# Side-chain swaps in a minibinder against a SHOCT domain-containing protein

The starting design is an 89-residue minibinder that rests its first and third helices against a SHOCT domain-containing protein from Bacteroidota. All structures and outcomes here are computed predictions, and none comes from an experiment.

Target sequence, possibly one domain of the protein: MKKLLLAIISLTATTAIAQKQLDELSFEDSQNASVFQQIKNNTKILKYTAADGSVLAVGDTLVIGYPSGSTTSTTAVGGGYRVGAAKARSKTKSSFQTIIMGKPAGFGNVMAAMGGEEPNTAGAEMQGEIVVISEMSVFHKGSRKKPLKLTVLLGDPNGRAFGINKYMSVTDYEKSVLSGEIKSINAPMTREEAIAKLKESKDLLDLGIMAEDEYQALKEELTPIIKSE

Starting binder: SAVEYFAQRTKDLLEELQDKIDIIHEAVKKQKNGKKRRKMKRDGDKAQKMANKLWKELHDAGLNLAKLIIVFPKVMSLGMFIMSILAAN

Predicted structure:
């Protein structure tokens, strides 16, 4: 009697916690079996604390970094290519590995999966784009006994499309940051970024838009970064 | 459950296809060639009608697996039609 009642309560509680949303999740919790085994695939996350301590929320901006992989395509060379035998030509270009066009389960990616192909990854032209977090969700890296990865849905800041897709997706946020495909919110400014910002500020000063004292303060801030080689 | 997952995946797919229909509607506004604009508008309106009907069928299906199995191929067919519009334009 007592075990059957406990089983019914446990079953009811299990069905009652089939929730689609969590207010907060940390990277540490996403890797902790006592936590992640209670979380279903595709659970929405409102606030995520990343491994580097940065906090992500819907509506925040991210900057797309550098592609960490490449895409190779092979094409038959020349339509009238008779010099003894047909030749194949390969082209390799940089591509993102953790950023895909559209949603992970969007039509294009479903069609690619049905054809045994990889998802449509973002091209190198997305480098440096400023994007907005539209949604965050978690998925186990395999069975429910495996840790979670954070998937981040990216929108254009002006509500425009990325070609034929309204969104792009980061398939594994922590992997994307580690590979440099997404710039960490807490990443220190690079030398190249500091140089570009100072040059832009000089132009604004010359145009009369930026005040001299503002320019000098910015120059003082950025000079150590530029000289730190 | 598996049925809940399948129903949710079908819904997510239809939502993403609606986003593509919205992209088609915006492209119609920007198309300068009158013949291409009219054809794209007709095709976009047809896709929208198909999507509206599928939303109703998906709502009616709820968590009924037999009905979801019927709705899913129709959603995929809508996707193929939408991609043909986007590829032509």
């Amino acid at each position: 009697m007592k075990k059957l009642l406990l089983a019914i309560i446990s079953l009811t509680a299990t069905t009652a916690i089939a929730q689609k949303q969590l207010d907060e999740l940390s990277f540490e919790d996403s890797q902790n079996a006592s936590v992640f085994q209670q979380i279903k695939n595709n659970t929405k996350i409102l606030k995520y604390t990343a491994a580097d301590g940065s906090v992500l929320a819907v509506g925040d901006t991210l900057v797309i970094g550098y592609p960490s992989g490449s895409t190779t395509s092979t094409t038959a060379v020349g339509g009238g290519y008779r010099v003894g035998a047909a030749k194949a030509r390969s082209k390799t270009k940089s591509s993102f590995q953790t950023i895909i066009m559209g949603k992970p389960a969007g039509f294009g990616n479903v069609m690619a999966a049905m054809g045994g192909e990889e998802p449509n990854t973002a091209g190198a032209e997305m480098q440096g784009e400023i994007v907005v977090i539209s949604e965050m969700s978690v998925f186990h890296k395999g069975s429910r006994k495996k840790p979670l990865k954070l998937t981040v849905l990216l929108g254009d800041p002006n509500g425009r499309a990325f070609g034929i897709n309204k969104y792009m997706s980061v398939t594994d946020y922590e992997k994307s940051v580690l590979s440099g495909e997404i710039k960490s919110i807490n990443a220190p400014m690079t030398r190249e970024e500091a140089i570009a910002k100072l040059k832009e500020s000089k132009d604004l000063l010359d145009l009369g838009i930026m005040a001299e004292d503002e320019y000098q303060a910015l120059k003082e801030e950025l000079t150590p970064i530029i000289k730190s080689e | 459950s598996a049925v809940e997952y399948f129903a949710q995946r079908t819904k997510d797919l239809l939502e993403e296809l609606q986003d593509k229909i919205d992209i088609i509607h915006e492209a119609v506004k920007k198309q300068k060639n009158g013949k291409k604009r009219r054809k794209m508008k007709r095709d976009g309106d047809k896709a929208q009608k198909m999507a509206n009907k599928l939303w109703k069928e998906l709502h009616d299906a709820g968590l009924n697996l037999a009905k979801l199995i019927i709705v899913f191929p129709k959603v995929m067919s809508l996707g193929m039609f939408i991609m043909s519009i986007l590829a032509a334009n």

The binder's helix 1 runs past the target's Ala105, Gly106 and Phe107 to a loop spanning Ala161 to Lys166. Helix 3 lays nonpolar side chains against Phe107, Val110 and Met111 on a target helix, and against Ile164 in that loop. Each round is compared with the working design, the best variant so far.

## Round 1

Problem: The binder's Met83, on helix 3, lies against the target's Phe107 and Ile164. What happens with arginine in place of Met83?

Solution: Predicted binding is greatly reduced, and methionine stays. The variant cannot be placed reliably on the target. A likely reason is the cost of burying a charge between nonpolar side chains.

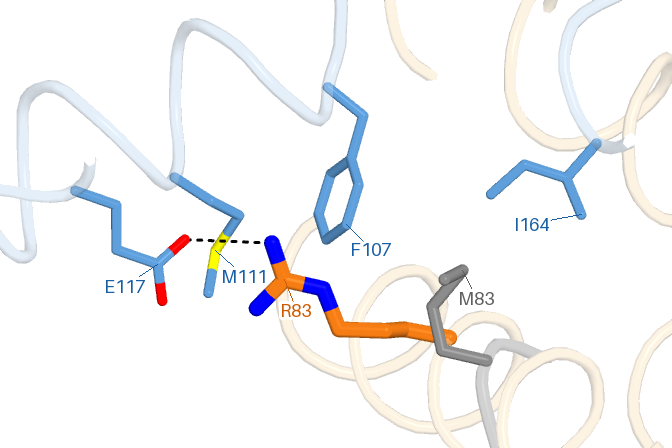
Arginine (orange) in place of Met83 (gray), with the target's Phe107, Met111, Glu117 and Ile164 in blue. The close-ups each come from a single predicted structure, whose polar contacts are dashed; the text goes by what most predictions agree on, which may be fewer bonds.

## Round 2

Problem: How does tyrosine in place of the binder's Met83 fare beside the same target residues, Phe107 and Ile164?

Solution: It ranks far worse and is dropped. Again no dependable pose emerges. Tyrosine is uncharged, so charge cannot explain both results; the site probably suits a flexible, nonpolar chain of methionine's size.

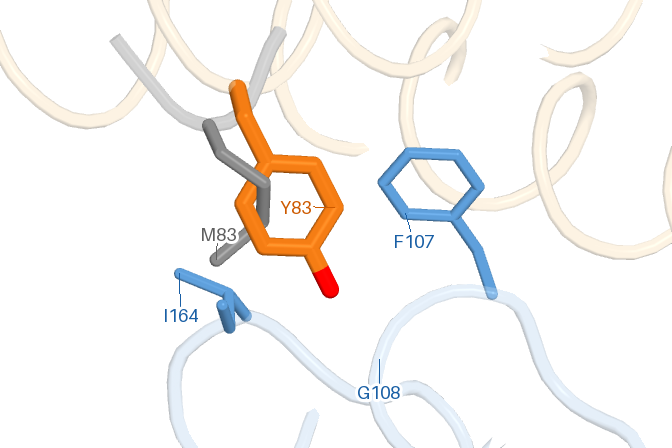
Tyrosine in place of Met83, with the target's Phe107, Gly108 and Ile164.

## Round 3

Problem: The binder's Arg9, on helix 1, rests on the target's Ala105. What does isoleucine in place of Arg9 do?

Solution: Predicted binding is essentially unchanged, so arginine remains. Isoleucine makes no steady target contact, and the binder's Met80 comes away from the target's Phe107 and Met111. These contacts seem to matter little here.

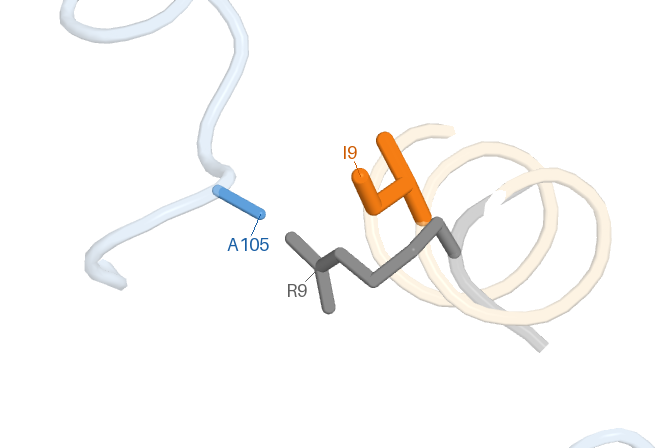
Isoleucine in place of Arg9, with the target's Ala105.

## Round 4

Problem: On helix 1, the binder's Leu13 sits against the target's Gly106 and Phe107. What follows from valine in place of Leu13?

Solution: Predicted affinity rises, and Val13 enters the working design. Valine keeps the Phe107 contact and gives up Gly106. Elsewhere, the binder's Glu16 gains a hydrogen bond to the backbone of the target's Lys103, while the binder's Met80 leaves the target's Met111. The shorter side chain may let helix 1 settle more comfortably.

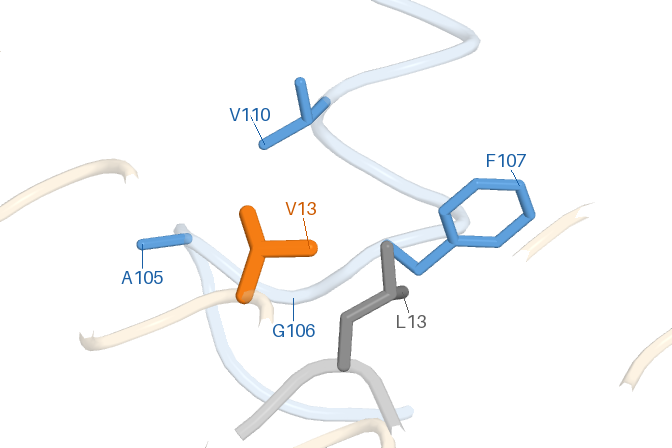
Valine in place of Leu13, with the target's Ala105, Gly106, Phe107 and Val110.

## Round 5

Problem: The binder's Met76, on helix 3, spans the target's Phe107, Val110 and Met111. How does tyrosine in place of Met76 compare?

Solution: The calculation disfavors it, so methionine is kept. Tyrosine meets Phe107 and Met111 but misses Val110, and the binder's Met83 loses the target's Ile164. A rigid ring probably follows this surface less well than a flexible chain.

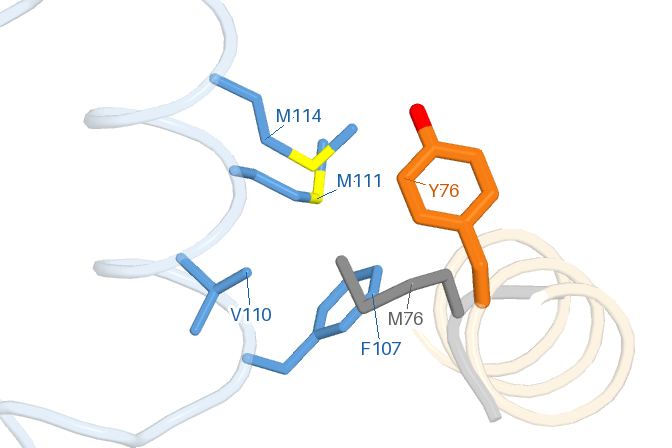
Tyrosine in place of Met76, with the target's Phe107, Val110, Met111 and Met114.

## Round 6

Problem: One turn along, the binder's Met80 contacts the target's Phe107. What is the effect of tryptophan in place of Met80?

Solution: The swap is predicted to be tolerated, without a gain, and is not carried forward. Tryptophan reaches the target's Met111 as well as Phe107. There appears to be room for bulk here, but little reward for the added contact.

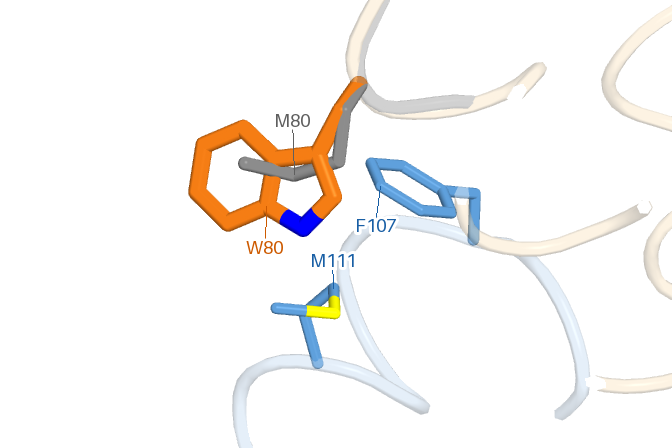
Tryptophan in place of Met80, with the target's Phe107 and Met111.

## Round 7

Problem: The binder's Arg9 still leans on the target's Ala105. What comes of asparagine in place of Arg9?

Solution: The variant ranks about level with the working design, which stands. The short, neutral asparagine only grazes Ala105, suggesting that arginine's length and charge are dispensable.

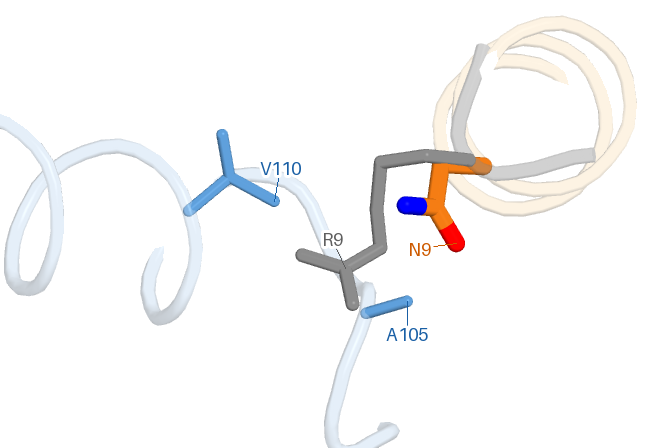
Asparagine in place of Arg9, with the target's Ala105 and Val110.

## Round 8

Problem: The binder's Phe72, on helix 3, brushes the target's Val110. How does the design respond to tyrosine in place of Phe72?

Solution: Predicted affinity holds roughly steady, and phenylalanine stays. Tyrosine touches Val110 just as lightly, while the binder's Met76 loses its contact with that residue. The added hydroxyl probably finds no partner at this edge of the interface.

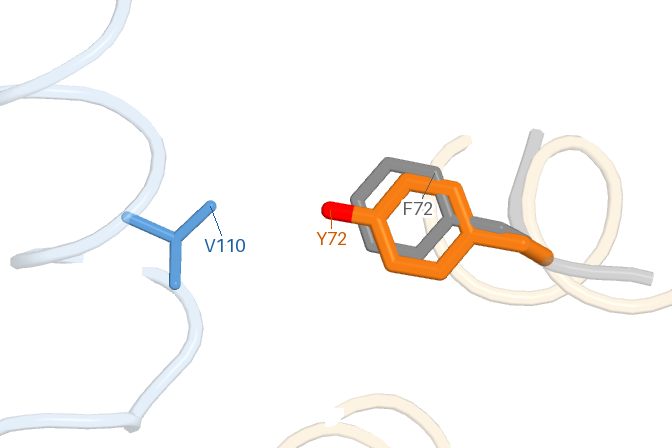
Tyrosine in place of Phe72, with the target's Val110.

## Round 9

Problem: The binder's Ile23, on helix 1, nestles against Ala161, Ile164 and Asn165 in the target's loop. What happens with tryptophan in place of Ile23?

Solution: Predicted affinity falls steeply, so isoleucine remains. The binder shifts, and tryptophan merely skims the target's Ala161 and Gly163. Its large rings are probably too bulky for the space isoleucine fills.

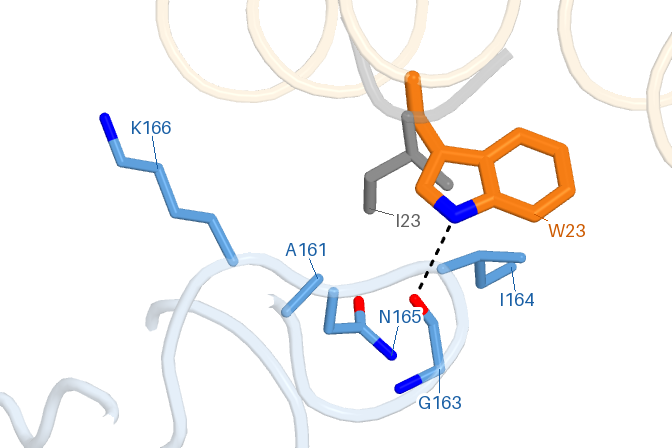
Tryptophan in place of Ile23, with the target's Ala161, Gly163, Ile164, Asn165 and Lys166.

## Round 10

Problem: From helix 1, the binder's Lys20 hydrogen-bonds to the target's Asn165 and to the backbone of Ile164. How does arginine in place of Lys20 rank?

Solution: It ranks far worse, and lysine is retained. Arginine keeps the bond to Asn165 but rests against Ile164 without bonding to its backbone. The binder's Glu15 gains a salt bridge to the target's Lys103, and the binder's Glu16 a hydrogen bond to the backbone of the target's Gly108. These gains do not compensate, which suggests that lysine's compact tip fits the loop better than arginine's broad, flat one.

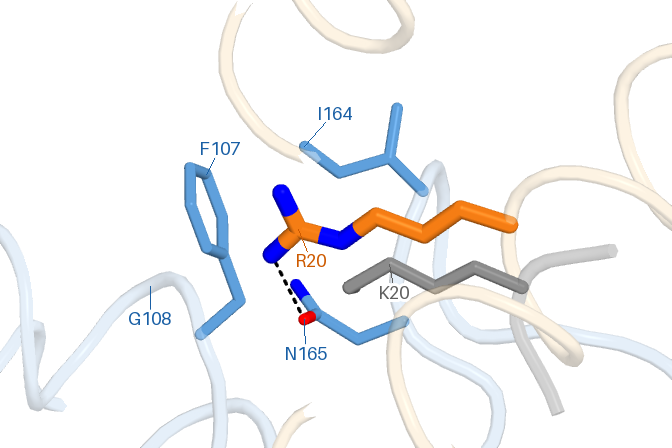
Arginine in place of Lys20, with the target's Phe107, Gly108, Ile164 and Asn165.

## Round 11

Problem: The binder's Ala27, farther along helix 1, has no consistent contact with the target. What does arginine in place of Ala27 do?

Solution: Predicted binding is improved, and Arg27 joins Val13 in the working design. Arginine lightly touches the target's Gly163 and Ile164. Its length may bring a hydrogen-bond donor near the loop's backbone, though such faint contacts explain little by themselves.

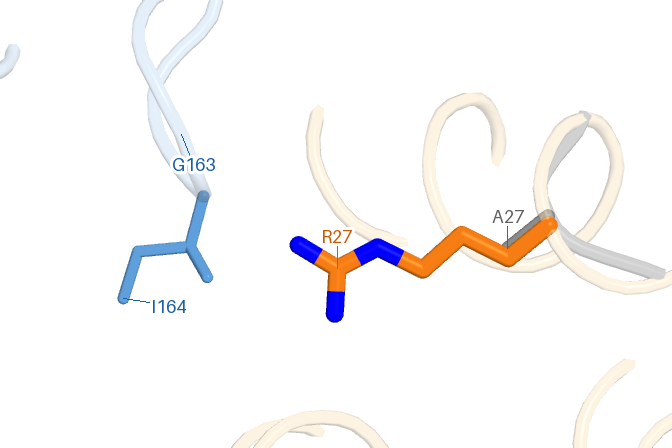
Arginine in place of Ala27, with the old binder laid onto the new pose beside the target's Gly163 and Ile164.

## Round 12

Problem: The binder's Gly79, on helix 3, makes glancing contact with the target's Phe107. What follows from leucine in place of Gly79?

Solution: The swap is predicted to be highly damaging and is set aside. With no reliable pose, there are no new contacts to interpret. Glycine's lack of a side chain may leave room for the Phe107 ring.

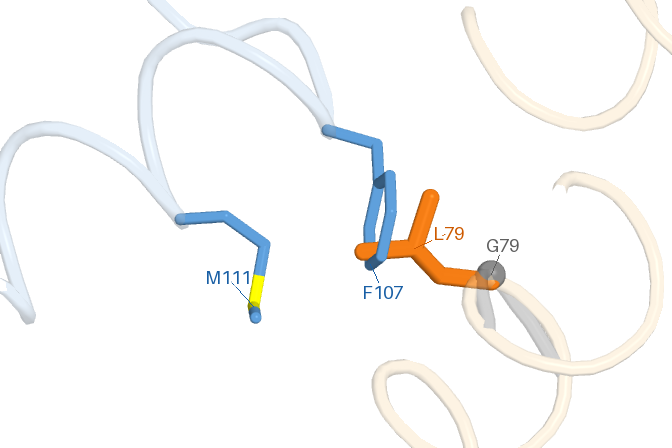
Leucine in place of Gly79, with the variant laid onto the earlier design's pose beside the target's Phe107 and Met111.

## Round 13

Problem: On helix 1, the binder's Asp19 lies against the target's Lys166. How does alanine in place of Asp19 fare?

Solution: Predicted binding is sharply reduced, so aspartate stays. Alanine still contacts Lys166, so the contacts alone do not explain the loss. Aspartate's negative charge plausibly complements the target's Lys166 and nearby Lys103.

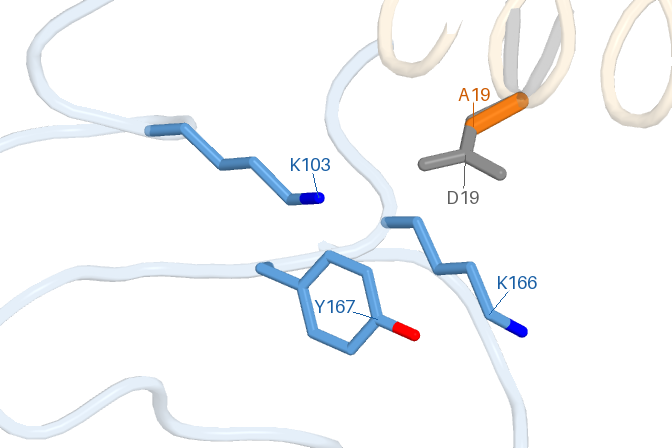
Alanine in place of Asp19, with the target's Lys103, Lys166 and Tyr167.

## Round 14

Problem: The binder's Gly79 just reaches the target's Phe107. What is the effect of isoleucine in place of Gly79?

Solution: The calculation strongly disfavors it, and glycine remains. As with leucine, the binder finds no trustworthy placement. The two side chains branch differently yet fare alike, pointing to bulk as the likely trouble.

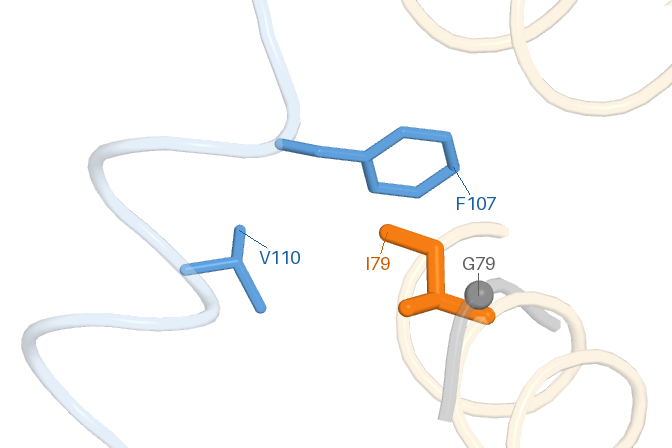
Isoleucine in place of Gly79, with the target's Phe107 and Val110.

## Round 15

Problem: The binder's Glu16, on helix 1, rests on the target's Gly106 and hydrogen-bonds to the target's backbone at Lys103 and Phe107. What comes of aspartate in place of Glu16?

Solution: The swap is predicted to be advantageous, and the working design takes on Asp16. Aspartate keeps the Gly106 contact and the Phe107 bond but loses the Lys103 bond. A shorter, less mobile side chain may hold the remaining bond at a lower cost in flexibility.

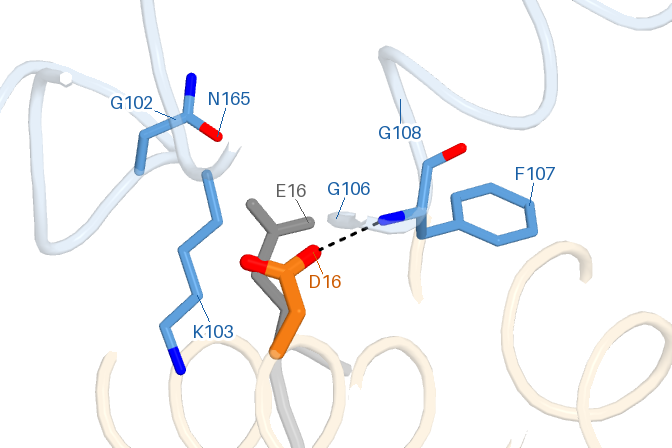
Aspartate in place of Glu16, with target residues including Lys103, Gly106, Phe107 and Gly108.

## Round 16

Problem: The binder's Lys11, on helix 1, grazes the target's Ile17. How does leucine in place of Lys11 compare?

Solution: Predicted binding is about the same, so lysine is kept. Leucine has no lasting target contact, suggesting that this position lies outside the main interface.

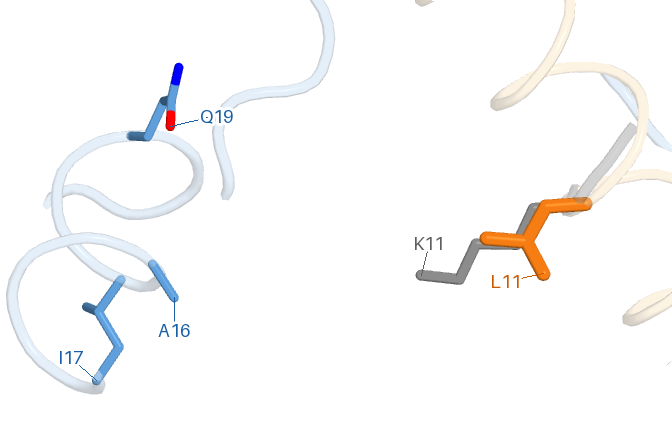
Leucine in place of Lys11, with the target's Ala16, Ile17 and Gln19.

## Round 17

Problem: Early in helix 1, the binder's Gln8 faintly touches the target's Ile17, Gln19 and Asn42. What happens with threonine in place of Gln8?

Solution: The calculation shows no clear preference, and glutamine stays. Threonine retains only a light touch on Asn42, so the lost contacts probably contribute little.

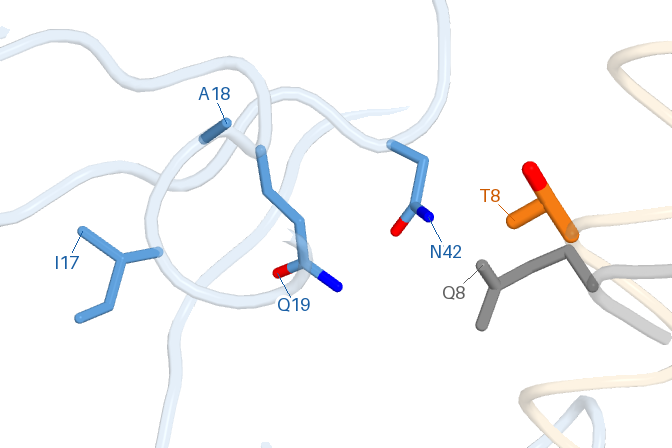
Threonine in place of Gln8, with the target's Ile17, Ala18, Gln19 and Asn42.

## Round 18

Problem: The binder's Arg9 now only brushes the target's Ala105 and Val110. What does leucine in place of Arg9 do?

Solution: The variant ranks better and becomes the working design. Leucine brushes the same residues, so the contacts do not account for the gain. It may help by being both nonpolar and well suited to a helix, a combination that isoleucine and asparagine match less well. Those swaps belong to earlier working designs, however, so the comparison is imperfect.

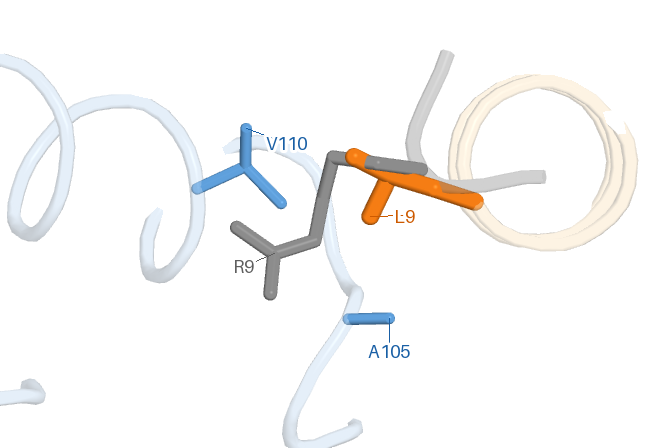
Leucine in place of Arg9, with the target's Ala105 and Val110.

## The final design

The best design overall has leucine in place of Arg9, valine in place of Leu13, aspartate in place of Glu16 and arginine in place of Ala27. It ranks far better than the start, and its interface is predicted with confidence.

Final binder: SAVEYFAQLTKDVLEDLQDKIDIIHERVKKQKNGKKRRKMKRDGDKAQKMANKLWKELHDAGLNLAKLIIVFPKVMSLGMFIMSILAAN

In this model, the binder's Arg27 hydrogen-bonds to the backbone of the target's Gly163, and the binder's Asp19 forms a salt bridge with the target's Lys103. Both agree with the readings offered in rounds 11 and 13. The binder's Asp12 rests on the target's Ala105, while its Val13 meets the target's Phe107 and Val110.

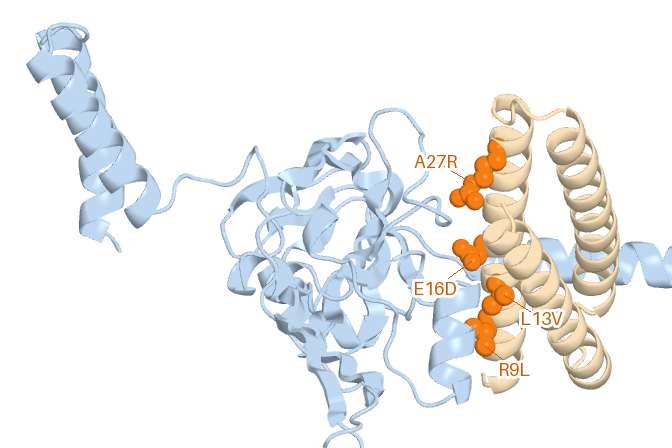
The whole final complex, with the target pale blue, the binder pale orange and side chains that differ from the start as orange spheres.

## What this target wants from a binder

The predictions favor a close nonpolar fit around the target's Phe107 and Ile164, supplied by the binder's Val13, Leu17, Ile23, Met76, Met80, Met83 and Leu86. Among the variants tried, they prefer valine at binder position 13, isoleucine at 23, flexible methionine at 76 and 83, and glycine at 79. Leu17 and Leu86 are untested.

Beside this patch, they favor specific polar groups on the binder: a short acid at 16 for the target's backbone at Phe107, an acid at 19 near the target's lysines, and lysine at 20 and arginine at 27 for the loop from Gly163 to Asn165. At the rim, leucine is favored at binder position 9. The swaps tried at 8, 11, 72 and 80 make little predicted difference.

The calculation argues against bulky side chains at binder position 79, tryptophan at 23, tyrosine at 76, and arginine or tyrosine at 83. It also disfavors trading the acid at 19 for alanine, or the lysine at 20 for arginine, even though that last swap preserves the charge.